# Side-chain swaps in an antibody Fv against a HicA family toxin

The target is a type II toxin-antitoxin system HicA family toxin from Actinomycetes, possibly a single domain of it.

Target sequence: MVSEQSSRKVAKLLREAGWVPAADFVGSHRKWVSPQGRMMSIPEGHRMISPGVVRKIVKAIEENADDDI

Starting Fv: VH: QVQLQQSGPGLVKPSQTLSLTCGISGDSVTNTSSLWNWLRQSPSRGLEWLGRTYYDSKWQNDYAVSMKSRITINPDTSRNQFSLQLNSVTPEDTAVYYCARISTRVKSSDNKDIAVWGRGTLVTVSS VL: QSVLTQPPSASGTPGQRVTISCSGSSSNNLNNLFNWYQQVPGKPPKLLIYYNNKRPSGVSDRFSGSKSGTSASLAISGLQSEDEADYYCEAIDVNTGEMVFGGGTKLTVL

Backbone model:
Amino acid sequence: MVSEQSSRKVAKLLREAGWVPAADFVGSHRKWVSPQGRMMSIPEGHRMISPGVVRKIVKAIEENADDDI
Amino acid sequence: QVQLQQSGPGLVKPSQTLSLTCGISGDSVTNTSSLWNWLRQSPSRGLEWLGRTYYDSKWQNDYAVSMKSRITINPDTSRNQFSLQLNSVTPEDTAVYYCARISTRVKSSDNKDIAVWGRGTLVTVSS
Amino acid sequence: QSVLTQPPSASGTPGQRVTISCSGSSSNNLNNLFNWYQQVPGKPPKLLIYYNNKRPSGVSDRFSGSKSGTSASLAISGLQSEDEADYYCEAIDVNTGEMVFGGGTKLTVL
Repeated sequence: MVSEQSSRKVAKLLREAGWVPAADFVGSHRKWVSPQGRMMSIPEGHRMISPGVVRKIVKAIEENADDDI
Repeated sequence: QVQLQQSGPGLVKPSQTLSLTCGISGDSVTNTSSLWNWLRQSPSRGLEWLGRTYYDSKWQNDYAVSMKSRITINPDTSRNQFSLQLNSVTPEDTAVYYCARISTRVKSSDNKDIAVWGRGTLVTVSS
Repeated sequence: QSVLTQPPSASGTPGQRVTISCSGSSSNNLNNLFNWYQQVPGKPPKLLIYYNNKRPSGVSDRFSGSKSGTSASLAISGLQSEDEADYYCEAIDVNTGEMVFGGGTKLTVL
């Protein structure tokens, strides 16, 4: 079970997994790229991120796991 | 062990569509941890990424900005392959074309097939 | 527009150590997580180094990679005639997800 999380905490999880954010926002969203080029748009402009979106992000991090990052 | 088998014609006339196919063994085109890329190589441009397809809740496509208006990459789940179509070709599109599978999941204990490339297909665009 | 610059050629003698540079810049939009590919004439590129400094299974520990800021380096120790090939660095554009390659370096073993 996954709860709502702050956008700051989600961004930290992504950075720790080797994902890098794009320079610019598109609306309330910013794209993040995995080490291999997979792209995911994150509603980073919201203070809190819904449980469903958090679950998708955590799953993407697990599918792109890298021991070195 | 993942292997890629390329096929398609080696000669295409200007203004026509270049079509190539990449067959997959040892993996599934629907694997959510695999990215299915097309690239090309020429003496004048070196290695160029063209685009990719992958499954993430639905089929996703990313195309090089320079190719976006002319390129289509499609999976074929029934044949376990993915294809490249490049419209309106010119002699500048002459190159060796590669398909490549890039794994999105890397483990220190299982890192043999992180990047697997097809053998390449020379496509000449000439009248 | 992101660019990775490599010297067009490098050379060494058997048993020596050679390095190949891959220069980026702060104006690039790359993730600076560099991969290296070896390409023997007539064959497709083969992954040699991933994520700056890791080797896939089956790649000799004579090959090593490193990163300094926006630039990368490939080192080959104990140079052998079989190392004569083209070498490419690569990183990901963070805005588009594109694989961006350096121009390649032809290594000659004298």

Every structure and binding outcome here is a computational prediction, and none comes from an assay. Numbering runs sequentially along each chain and follows no antibody scheme. Binder residues are labelled VH or VL, and unlabelled residues belong to the target.

## The site

The Fv surrounds a turn in the target, Pro35 and Gln36, and the neighbouring strand residues Val33, Gly37 and Arg38. It also reaches Val20, Ala23, a helix carrying Glu62 and Glu63, and an acidic tail that includes Asp66, Asp67 and Asp68.

At the start, VH Leu35, VH Ile102, VL Tyr51 and VL Ile92 gather around Gln36, while VH Thr104 links it to the helix. VH Tyr54 and VH Asp56 engage Arg38. Each candidate is built on the running best and compared with it, beginning with this Fv. Swaps arrive in groups, so their individual roles can only be inferred.

## Candidate 1: VH arginine 52 to leucine, threonine 104 to aspartate; VL lysine 54 to arginine, isoleucine 92 to valine

Relative to the running best, these swaps are predicted to strongly disfavor complex formation. No reliable pose emerges, leaving only the old contacts as a guide. VH Arg52 hydrogen-bonds to the Gly37 backbone and VH Thr104 to the Glu63 backbone. Neither leucine nor aspartate normally donates a side-chain hydrogen bond, which may explain the loss.

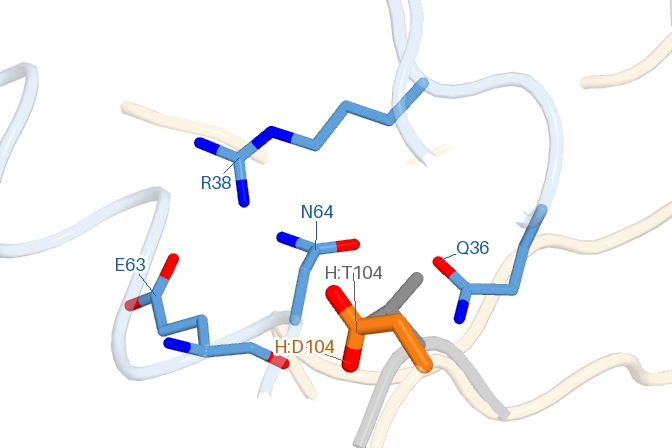
VH threonine 104 to aspartate, laid onto the earlier pose, with the old side chain gray, the new one orange and target Gln36, Arg38, Glu63 and Asn64 blue. These views use one predicted model apiece and draw its polar contacts as dashes; a bond that most other predictions lack is treated as absent in the text.

## Candidate 2: VH tyrosine 54 to arginine, threonine 104 to asparagine; VL isoleucine 92 to tryptophan

In the prediction, this variant seems to bind far less strongly than the running best. Its placement is too uncertain to yield new contacts. Arginine would put positive charge where VH Tyr54 rests against Arg38, and asparagine may fit poorly between Gln36 and the helix. Tryptophan could also crowd the spot where VL Ile92 meets Val33, Gln36 and Gly37.

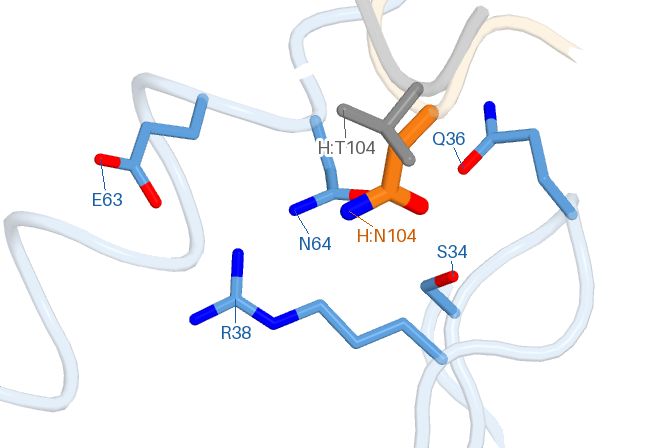
VH threonine 104 to asparagine, laid onto the earlier pose, near target Gln36, Arg38, Glu63 and Asn64.

## Candidate 3: VH threonine 32 to valine, lysine 107 to threonine; VL asparagine 29 to lysine

By the model's reckoning, this variant is a stronger binder than the running best. VH Val32 trades threonine's hydrogen bond to Glu63 for packing against it. VH Thr107 settles against Asp67, which lysine only grazes, and VL position 29 has no lasting contact in either form. Close fit may therefore count even beside acidic residues. All three swaps carry forward.

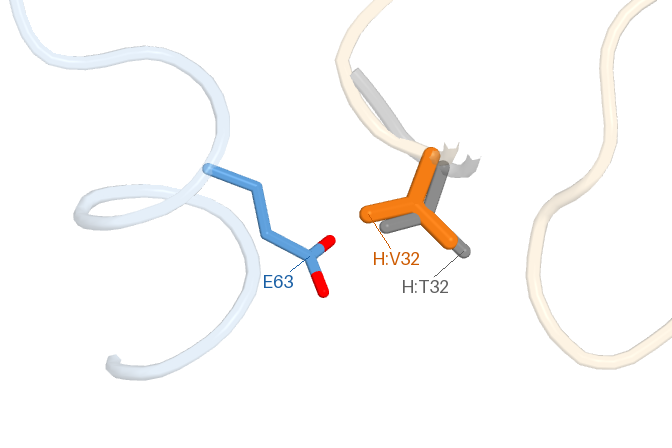
VH threonine 32 to valine beside target Glu63.

## Candidate 4: VH serine 33 to arginine, arginine 52 to proline, tyrosine 54 to arginine

The computed binding outcome, against the running best, is a large loss. VH Arg33 keeps serine's hydrogen bond to the Glu63 backbone, but VH Pro52 gives up both bonding and packing with Gly37. VH Arg54 still lies against Arg38, now bringing like charges together. Repulsion and the missing bond are plausible causes, and the swaps are dropped.

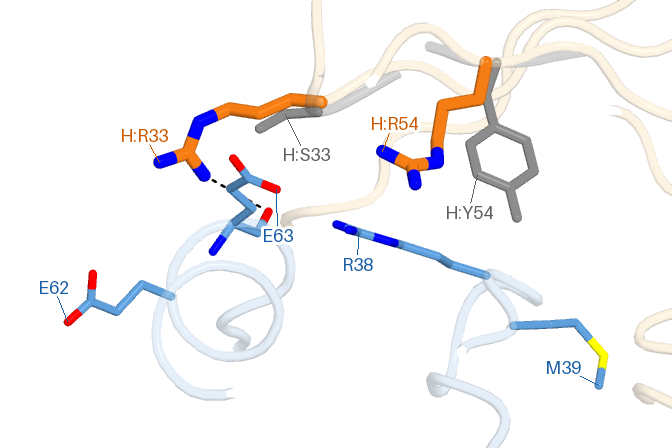
VH tyrosine 54 to arginine and serine 33 to arginine, with target Arg38, Met39, Glu62 and Glu63.

## Candidate 5: VH threonine 107 to aspartate; VL leucine 33 to glutamine, asparagine 95 to tryptophan

For this variant, binding is expected to deteriorate sharply. Without a trustworthy pose, the reasons are conjecture. VH Asp107 would face Asp67 with a like charge, and VL Gln33 would make a nonpolar contact with Pro35 more polar. VL Trp95 may not preserve asparagine's hydrogen bond to the Ala23 backbone.

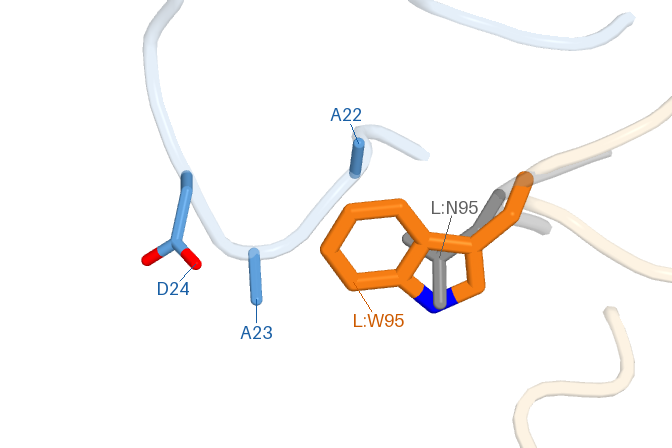
VL asparagine 95 to tryptophan near target Ala22, Ala23 and Asp24.

## Candidate 6: VH tyrosine 54 to serine, arginine 105 to lysine; VL aspartate 93 to glutamate

Relative to the running best, these swaps seem to favor complex formation in the model. The contacts explain little of this. VH Ser54 scarcely reaches Arg38, VH Lys105 lacks arginine's bond to the Glu62 backbone, and VL Glu93 loses a faint contact with Val33. The VH Asp56 salt bridge to Arg38 also goes, though a new hydrogen bond from the VH Val32 backbone to Arg38 may compensate. This becomes the running best.

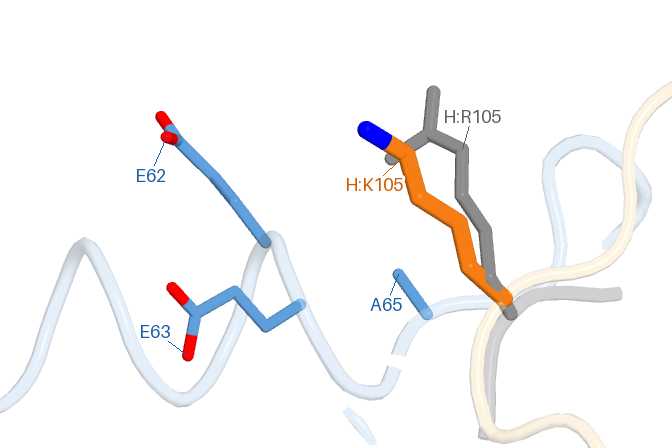
VH arginine 105 to lysine with target Glu62, Glu63 and Ala65.

## Candidate 7: VH valine 32 to threonine, serine 54 to tyrosine, valine 106 to isoleucine; VL glycine 97 to alanine

As modelled, this variant seems to bind less strongly than the running best. VH Tyr54 regains its packing with Arg38, VH Ile106 keeps valine's hold on the tail, and VL Ala97 presses against Gly37 and Met39. However, VH Thr32 hydrogen-bonds to Glu63 in place of valine's packing there and its backbone bond to Arg38. VH Thr104 also loses its backbone bond to Gln36, and these losses may outweigh the additions.

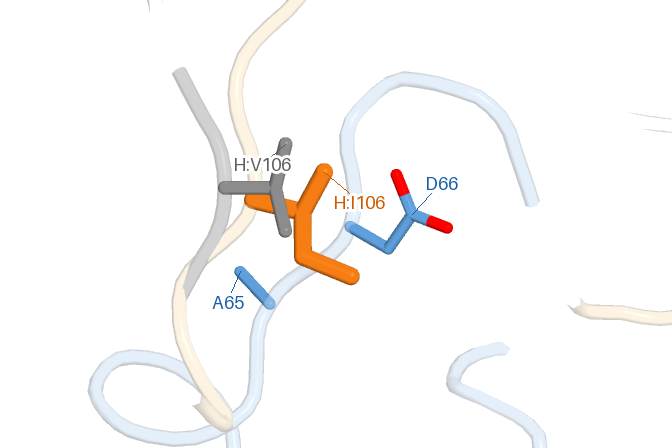
VH valine 106 to isoleucine beside target Ala65 and Asp66.

## Candidate 8: VH serine 33 to glycine, threonine 104 to tyrosine, lysine 105 to isoleucine

The model rates this variant a much weaker binder than the running best. VH Thr104 hydrogen-bonds to Gln36 and the backbones of Glu63 and Ala65. Tyrosine abandons those bonds and reaches Arg38 and the Ala60 backbone, which suggests that a large ring cannot provide the same link. VH Gly33 loses a slight contact with Glu63, while VH Ile105 gains packing there.

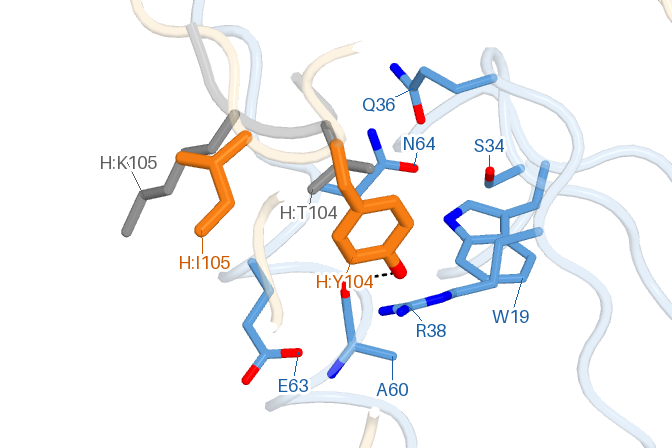
VH threonine 104 to tyrosine and lysine 105 to isoleucine, with target Gln36, Arg38, Ala60, Glu63 and Asn64.

## Candidate 9: VH aspartate 56 to threonine, serine 103 to threonine; VL tyrosine 50 to histidine

With the running best as the point of comparison, the predicted outcome is a wash. VH Thr56 removes a negative charge near Glu63 but makes little contact itself. VH position 103 only brushes Gln36, and VL position 50 only brushes Asp66, before and after. These marginal positions appear to tolerate the swaps, and the running best stands.

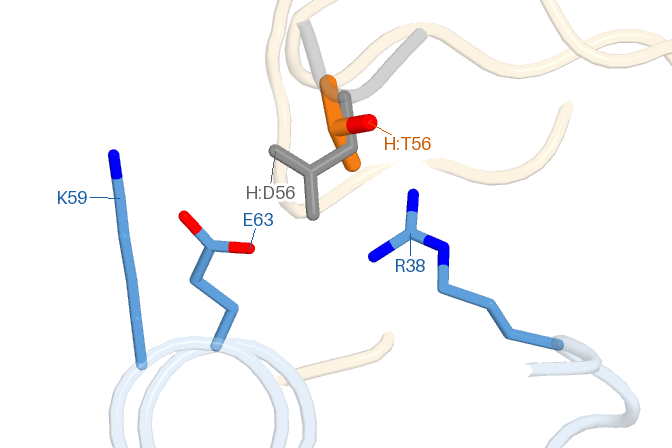
VH aspartate 56 to threonine near target Arg38, Lys59 and Glu63.

## Candidate 10: VH leucine 35 to phenylalanine, serine 54 to valine; VL threonine 96 to lysine

For this variant, predicted binding deteriorates severely. VH Phe35 spreads beyond leucine's contact with Gln36 onto Gly37 and Arg38. Meanwhile VH Val32, VH Arg52 and VH Ile102 lose packing, so the ring may be displacing its neighbours. VH Val54 and VL Lys96, like their predecessors, only skim Arg38 and Met39 respectively.

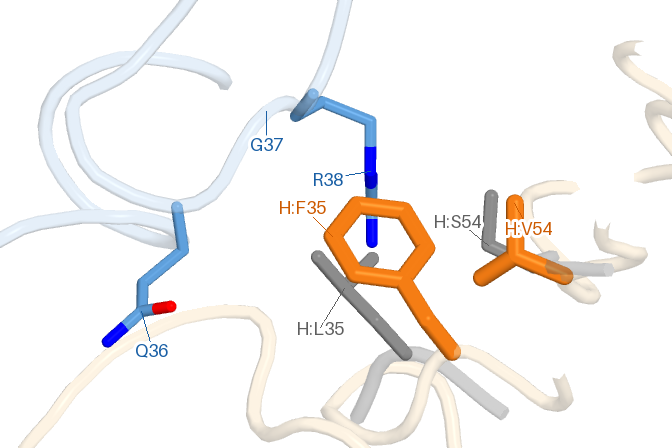
VH leucine 35 to phenylalanine and serine 54 to valine, with target Gln36, Gly37 and Arg38.

## Candidate 11: VH serine 33 to threonine, valine 106 to isoleucine, serine 108 to lysine; VL methionine 99 to arginine

Relative to the running best, these swaps are predicted to favor complex formation. Where methionine makes no steady contact, VL Arg99 hydrogen-bonds to the side chain and backbone of Gln36, a job suited to a long hydrogen-bond donor. VH Thr33 now packs against Glu63, VH Lys108 lays a positive side chain against Asp68, and VH Ile106 preserves the backbone pairing with the tail. Together these apparently outweigh VH Thr104 letting go of Gln36. All four swaps are kept.

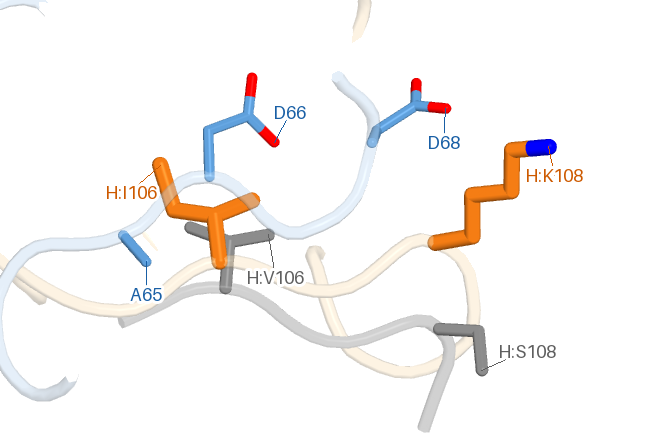
VH valine 106 to isoleucine and serine 108 to lysine, with target Ala65, Asp66 and Asp68.

## Candidate 12: VH threonine 33 to serine, lysine 108 to arginine; VL leucine 33 to serine, tyrosine 51 to leucine

It seems from the computation that this variant binds less strongly than the running best. VL Leu51 retains Pro35 and Asp66 but loses tyrosine's packing and hydrogen bond with Gln36, and VH Arg108 leaves Asp68 despite keeping the charge. Either could matter. VL Ser33 still meets Pro35, while VH Ser33 exchanges packing against Glu63 for a bond to its backbone.

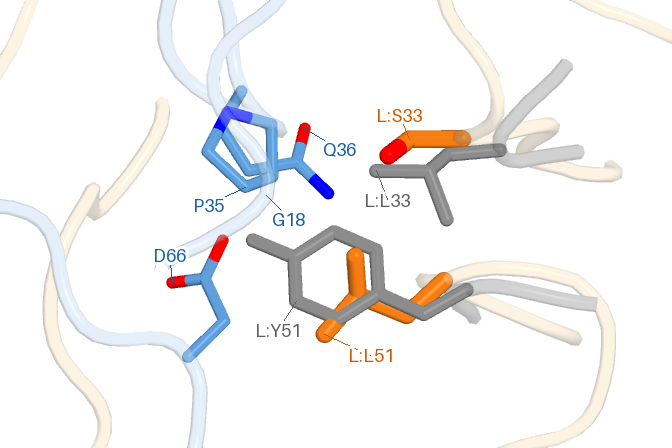
VL tyrosine 51 to leucine and leucine 33 to serine, with target Pro35, Gln36 and Asp66.

## Candidate 13: VH leucine 35 to aspartate, aspartate 56 to glutamate, isoleucine 102 to leucine, lysine 108 to alanine

By the model's reckoning, this variant is a weaker binder than the running best. VH Asp35 and VH Glu56 both form salt bridges with Arg38, giving up Gln36 packing and a Lys59 salt bridge respectively. VH Leu102 falls away from Gln36, and VH Ala108 hardly reaches Asp68. Pairing charges with Arg38 does not appear to repay those losses.

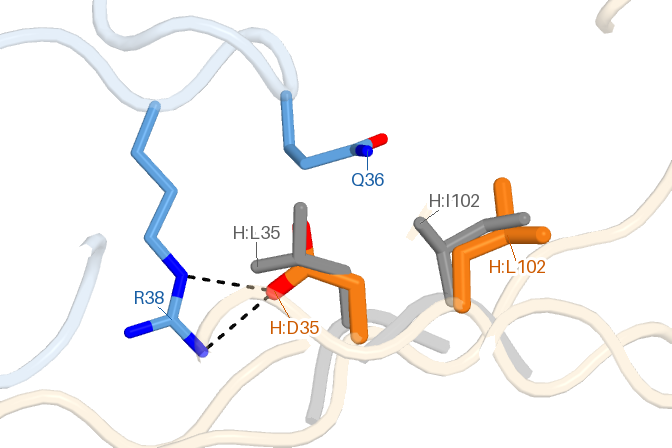
VH leucine 35 to aspartate and isoleucine 102 to leucine, with target Gln36 and Arg38.

## Candidate 14: VH leucine 35 to phenylalanine, serine 103 to arginine; VL arginine 99 to histidine

The modelled binding outcome, next to the running best, is a loss. VL His99, probably too short, lacks arginine's hydrogen bonds to Gln36. VH Phe35 adds contact with Arg38, but nearby residues again lose packing. A new bond from the VH Arg103 backbone to Gln36 seems insufficient to compensate.

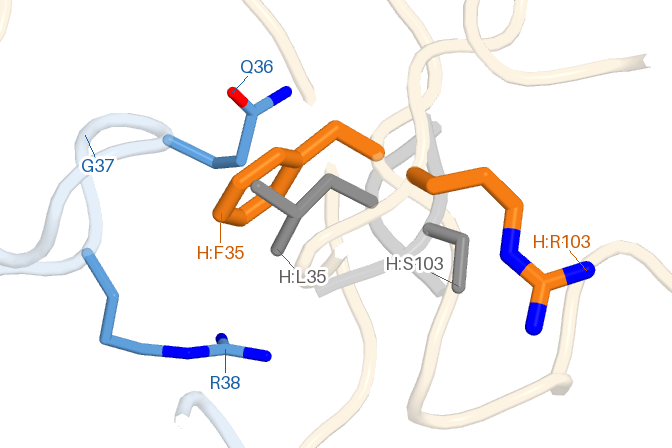
VH leucine 35 to phenylalanine and serine 103 to arginine, with target Gln36, Gly37 and Arg38.

## Candidate 15: VH lysine 105 to arginine, lysine 108 to glycine; VL tyrosine 50 to methionine

For this variant, binding probably deteriorates, according to the prediction. VH Arg105 reproduces lysine's bond to the Glu62 backbone and its salt bridge with Asp67, and VL Met50 gains packing against Ile69. VH Gly108 replaces side-chain contact with Asp68 by a backbone hydrogen bond. The contacts show no clear cause, though glycine removes positive charge beside the acidic tail and may loosen the loop.

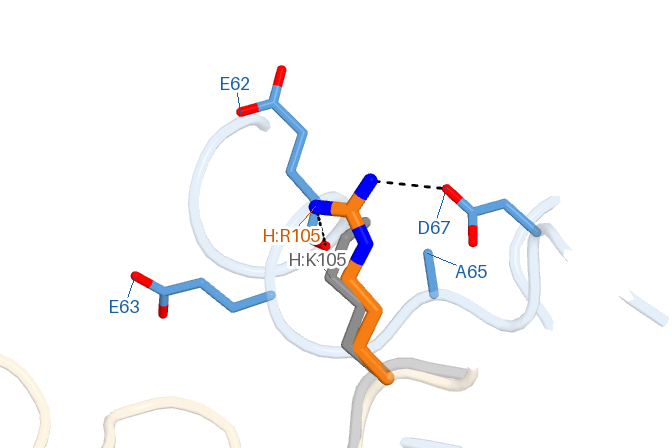
VH lysine 105 to arginine with target Glu62, Glu63, Ala65 and Asp67.

## Candidate 16: VH threonine 104 to histidine; VL valine 94 to methionine, threonine 96 to tryptophan, glycine 97 to leucine

Relative to the running best, these swaps are computed to heavily disfavor complex formation. The model finds no convincing arrangement. Every swap adds bulk: at VH position 104 beside Glu63 and Asn64, and along the VL loop facing Val20, Val33, Gly37 and Met39. Crowding is a reasonable guess.

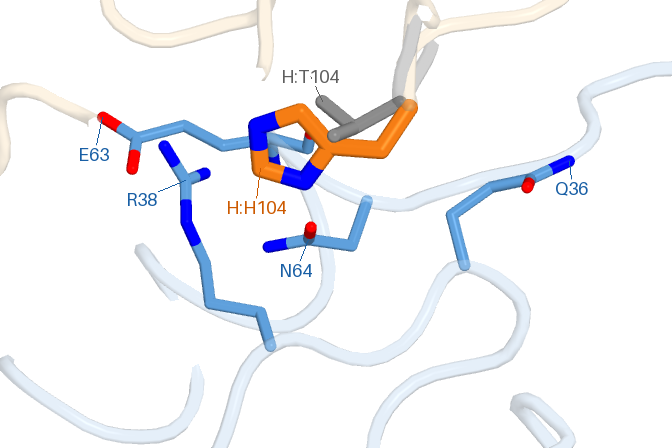
VH threonine 104 to histidine, laid onto the earlier pose, near target Gln36, Arg38, Glu63 and Asn64.

## Candidate 17: VH valine 32 to threonine, threonine 33 to serine; VL glycine 97 to alanine

This variant is predicted to bind less strongly than the running best. Both VH swaps surrender packing against Glu63, although VH Thr32 hydrogen-bonds to it and keeps the backbone bond to Arg38. VH Lys105 also loses its links to Glu62 and Asp67. Since VL Ala97 adds packing against Val33 and Met39, the VH changes look the likelier cause.

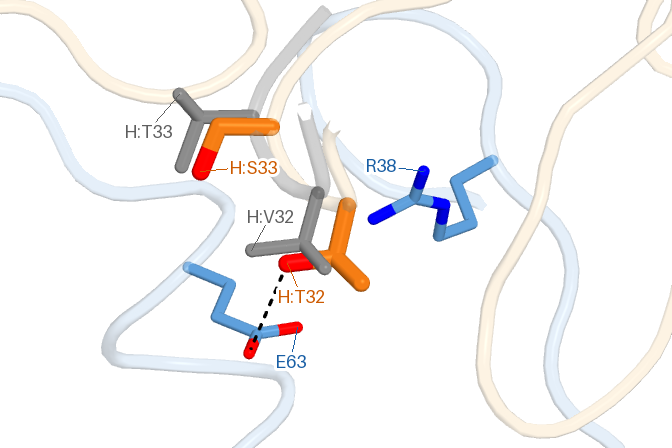
VH valine 32 to threonine and threonine 33 to serine, with target Arg38 and Glu63.

## Candidate 18: VH isoleucine 114 to tyrosine; VL tyrosine 50 to phenylalanine, glycine 97 to alanine

By the model's reckoning, this variant is a stronger binder than the running best. VH Tyr114 reaches Gln36, where isoleucine makes no stable contact. VL Ala97 rests its methyl group against Met39, and VL Phe50 shifts a glancing contact from Asp66 to Ile69. Elsewhere, VH Ser57 gains a hydrogen bond to Lys59.

VH Arg52 and VH Ile102 lose their packing here too, so that loss alone cannot explain the earlier setbacks. The new ring at Gln36 may make up for it. These swaps are kept.

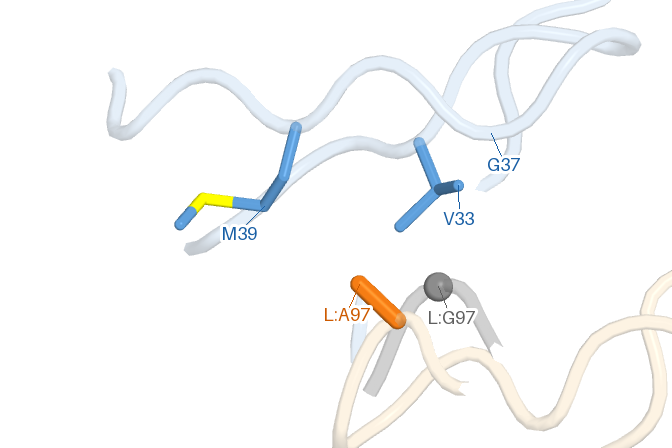
VL glycine 97 to alanine with target Val33, Gly37 and Met39.

## The resulting Fv

Candidate 18 is the overall best, combining its own swaps with those of candidates 3, 6 and 11. It is predicted to bind far better than the starting Fv, and its interface is modelled with confidence.

Final Fv: VH: QVQLQQSGPGLVKPSQTLSLTCGISGDSVTNVTSLWNWLRQSPSRGLEWLGRTSYDSKWQNDYAVSMKSRITINPDTSRNQFSLQLNSVTPEDTAVYYCARISTKITKSDNKDYAVWGRGTLVTVSS VL: QSVLTQPPSASGTPGQRVTISCSGSSSNKLNNLFNWYQQVPGKPPKLLIFYNNKRPSGVSDRFSGSKSGTSASLAISGLQSEDEADYYCEAIEVNTAERVFGGGTKLTVL

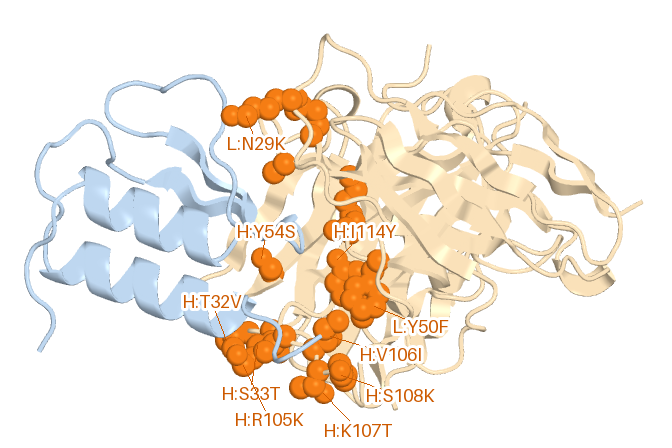
The whole final complex, with the target pale blue, the binder pale orange and side chains that differ from the start as orange spheres.

## What this target wants from a binder

The predictions favor enclosing target Gln36 with both packing and hydrogen bonds. That means an aliphatic VH Leu35, aromatic rings at VH Tyr114 and VL Tyr51, and a long donor at VL Arg99. Small, polar VH Thr104 links this turn to the helix, and VH Arg52 bonds to the Gly37 backbone.

Around that centre, the model favors modest nonpolar side chains: VH Val32 against Glu63, VL Leu33 against Pro35, and VL Val94 against Val20 and Val33. The acidic tail is held by the backbone of VH position 106, whether valine or isoleucine, with a neutral VH Thr107 and lysines nearby at VH positions 105 and 108.

The predictions argue against replacing VH Thr104, since every candidate that does so fares far worse, though always with other swaps present. With the same caution, they disfavor replacing VH Leu35 or VH Arg52, placing arginine at VH position 54 beside Arg38, and putting bulky residues into VL positions 92 to 97. Salt bridges to Arg38 do not rescue any candidate that gains them. Overall, the predictions favor a close fit around Gln36 and Glu63, together with backbone hydrogen bonds along the tail.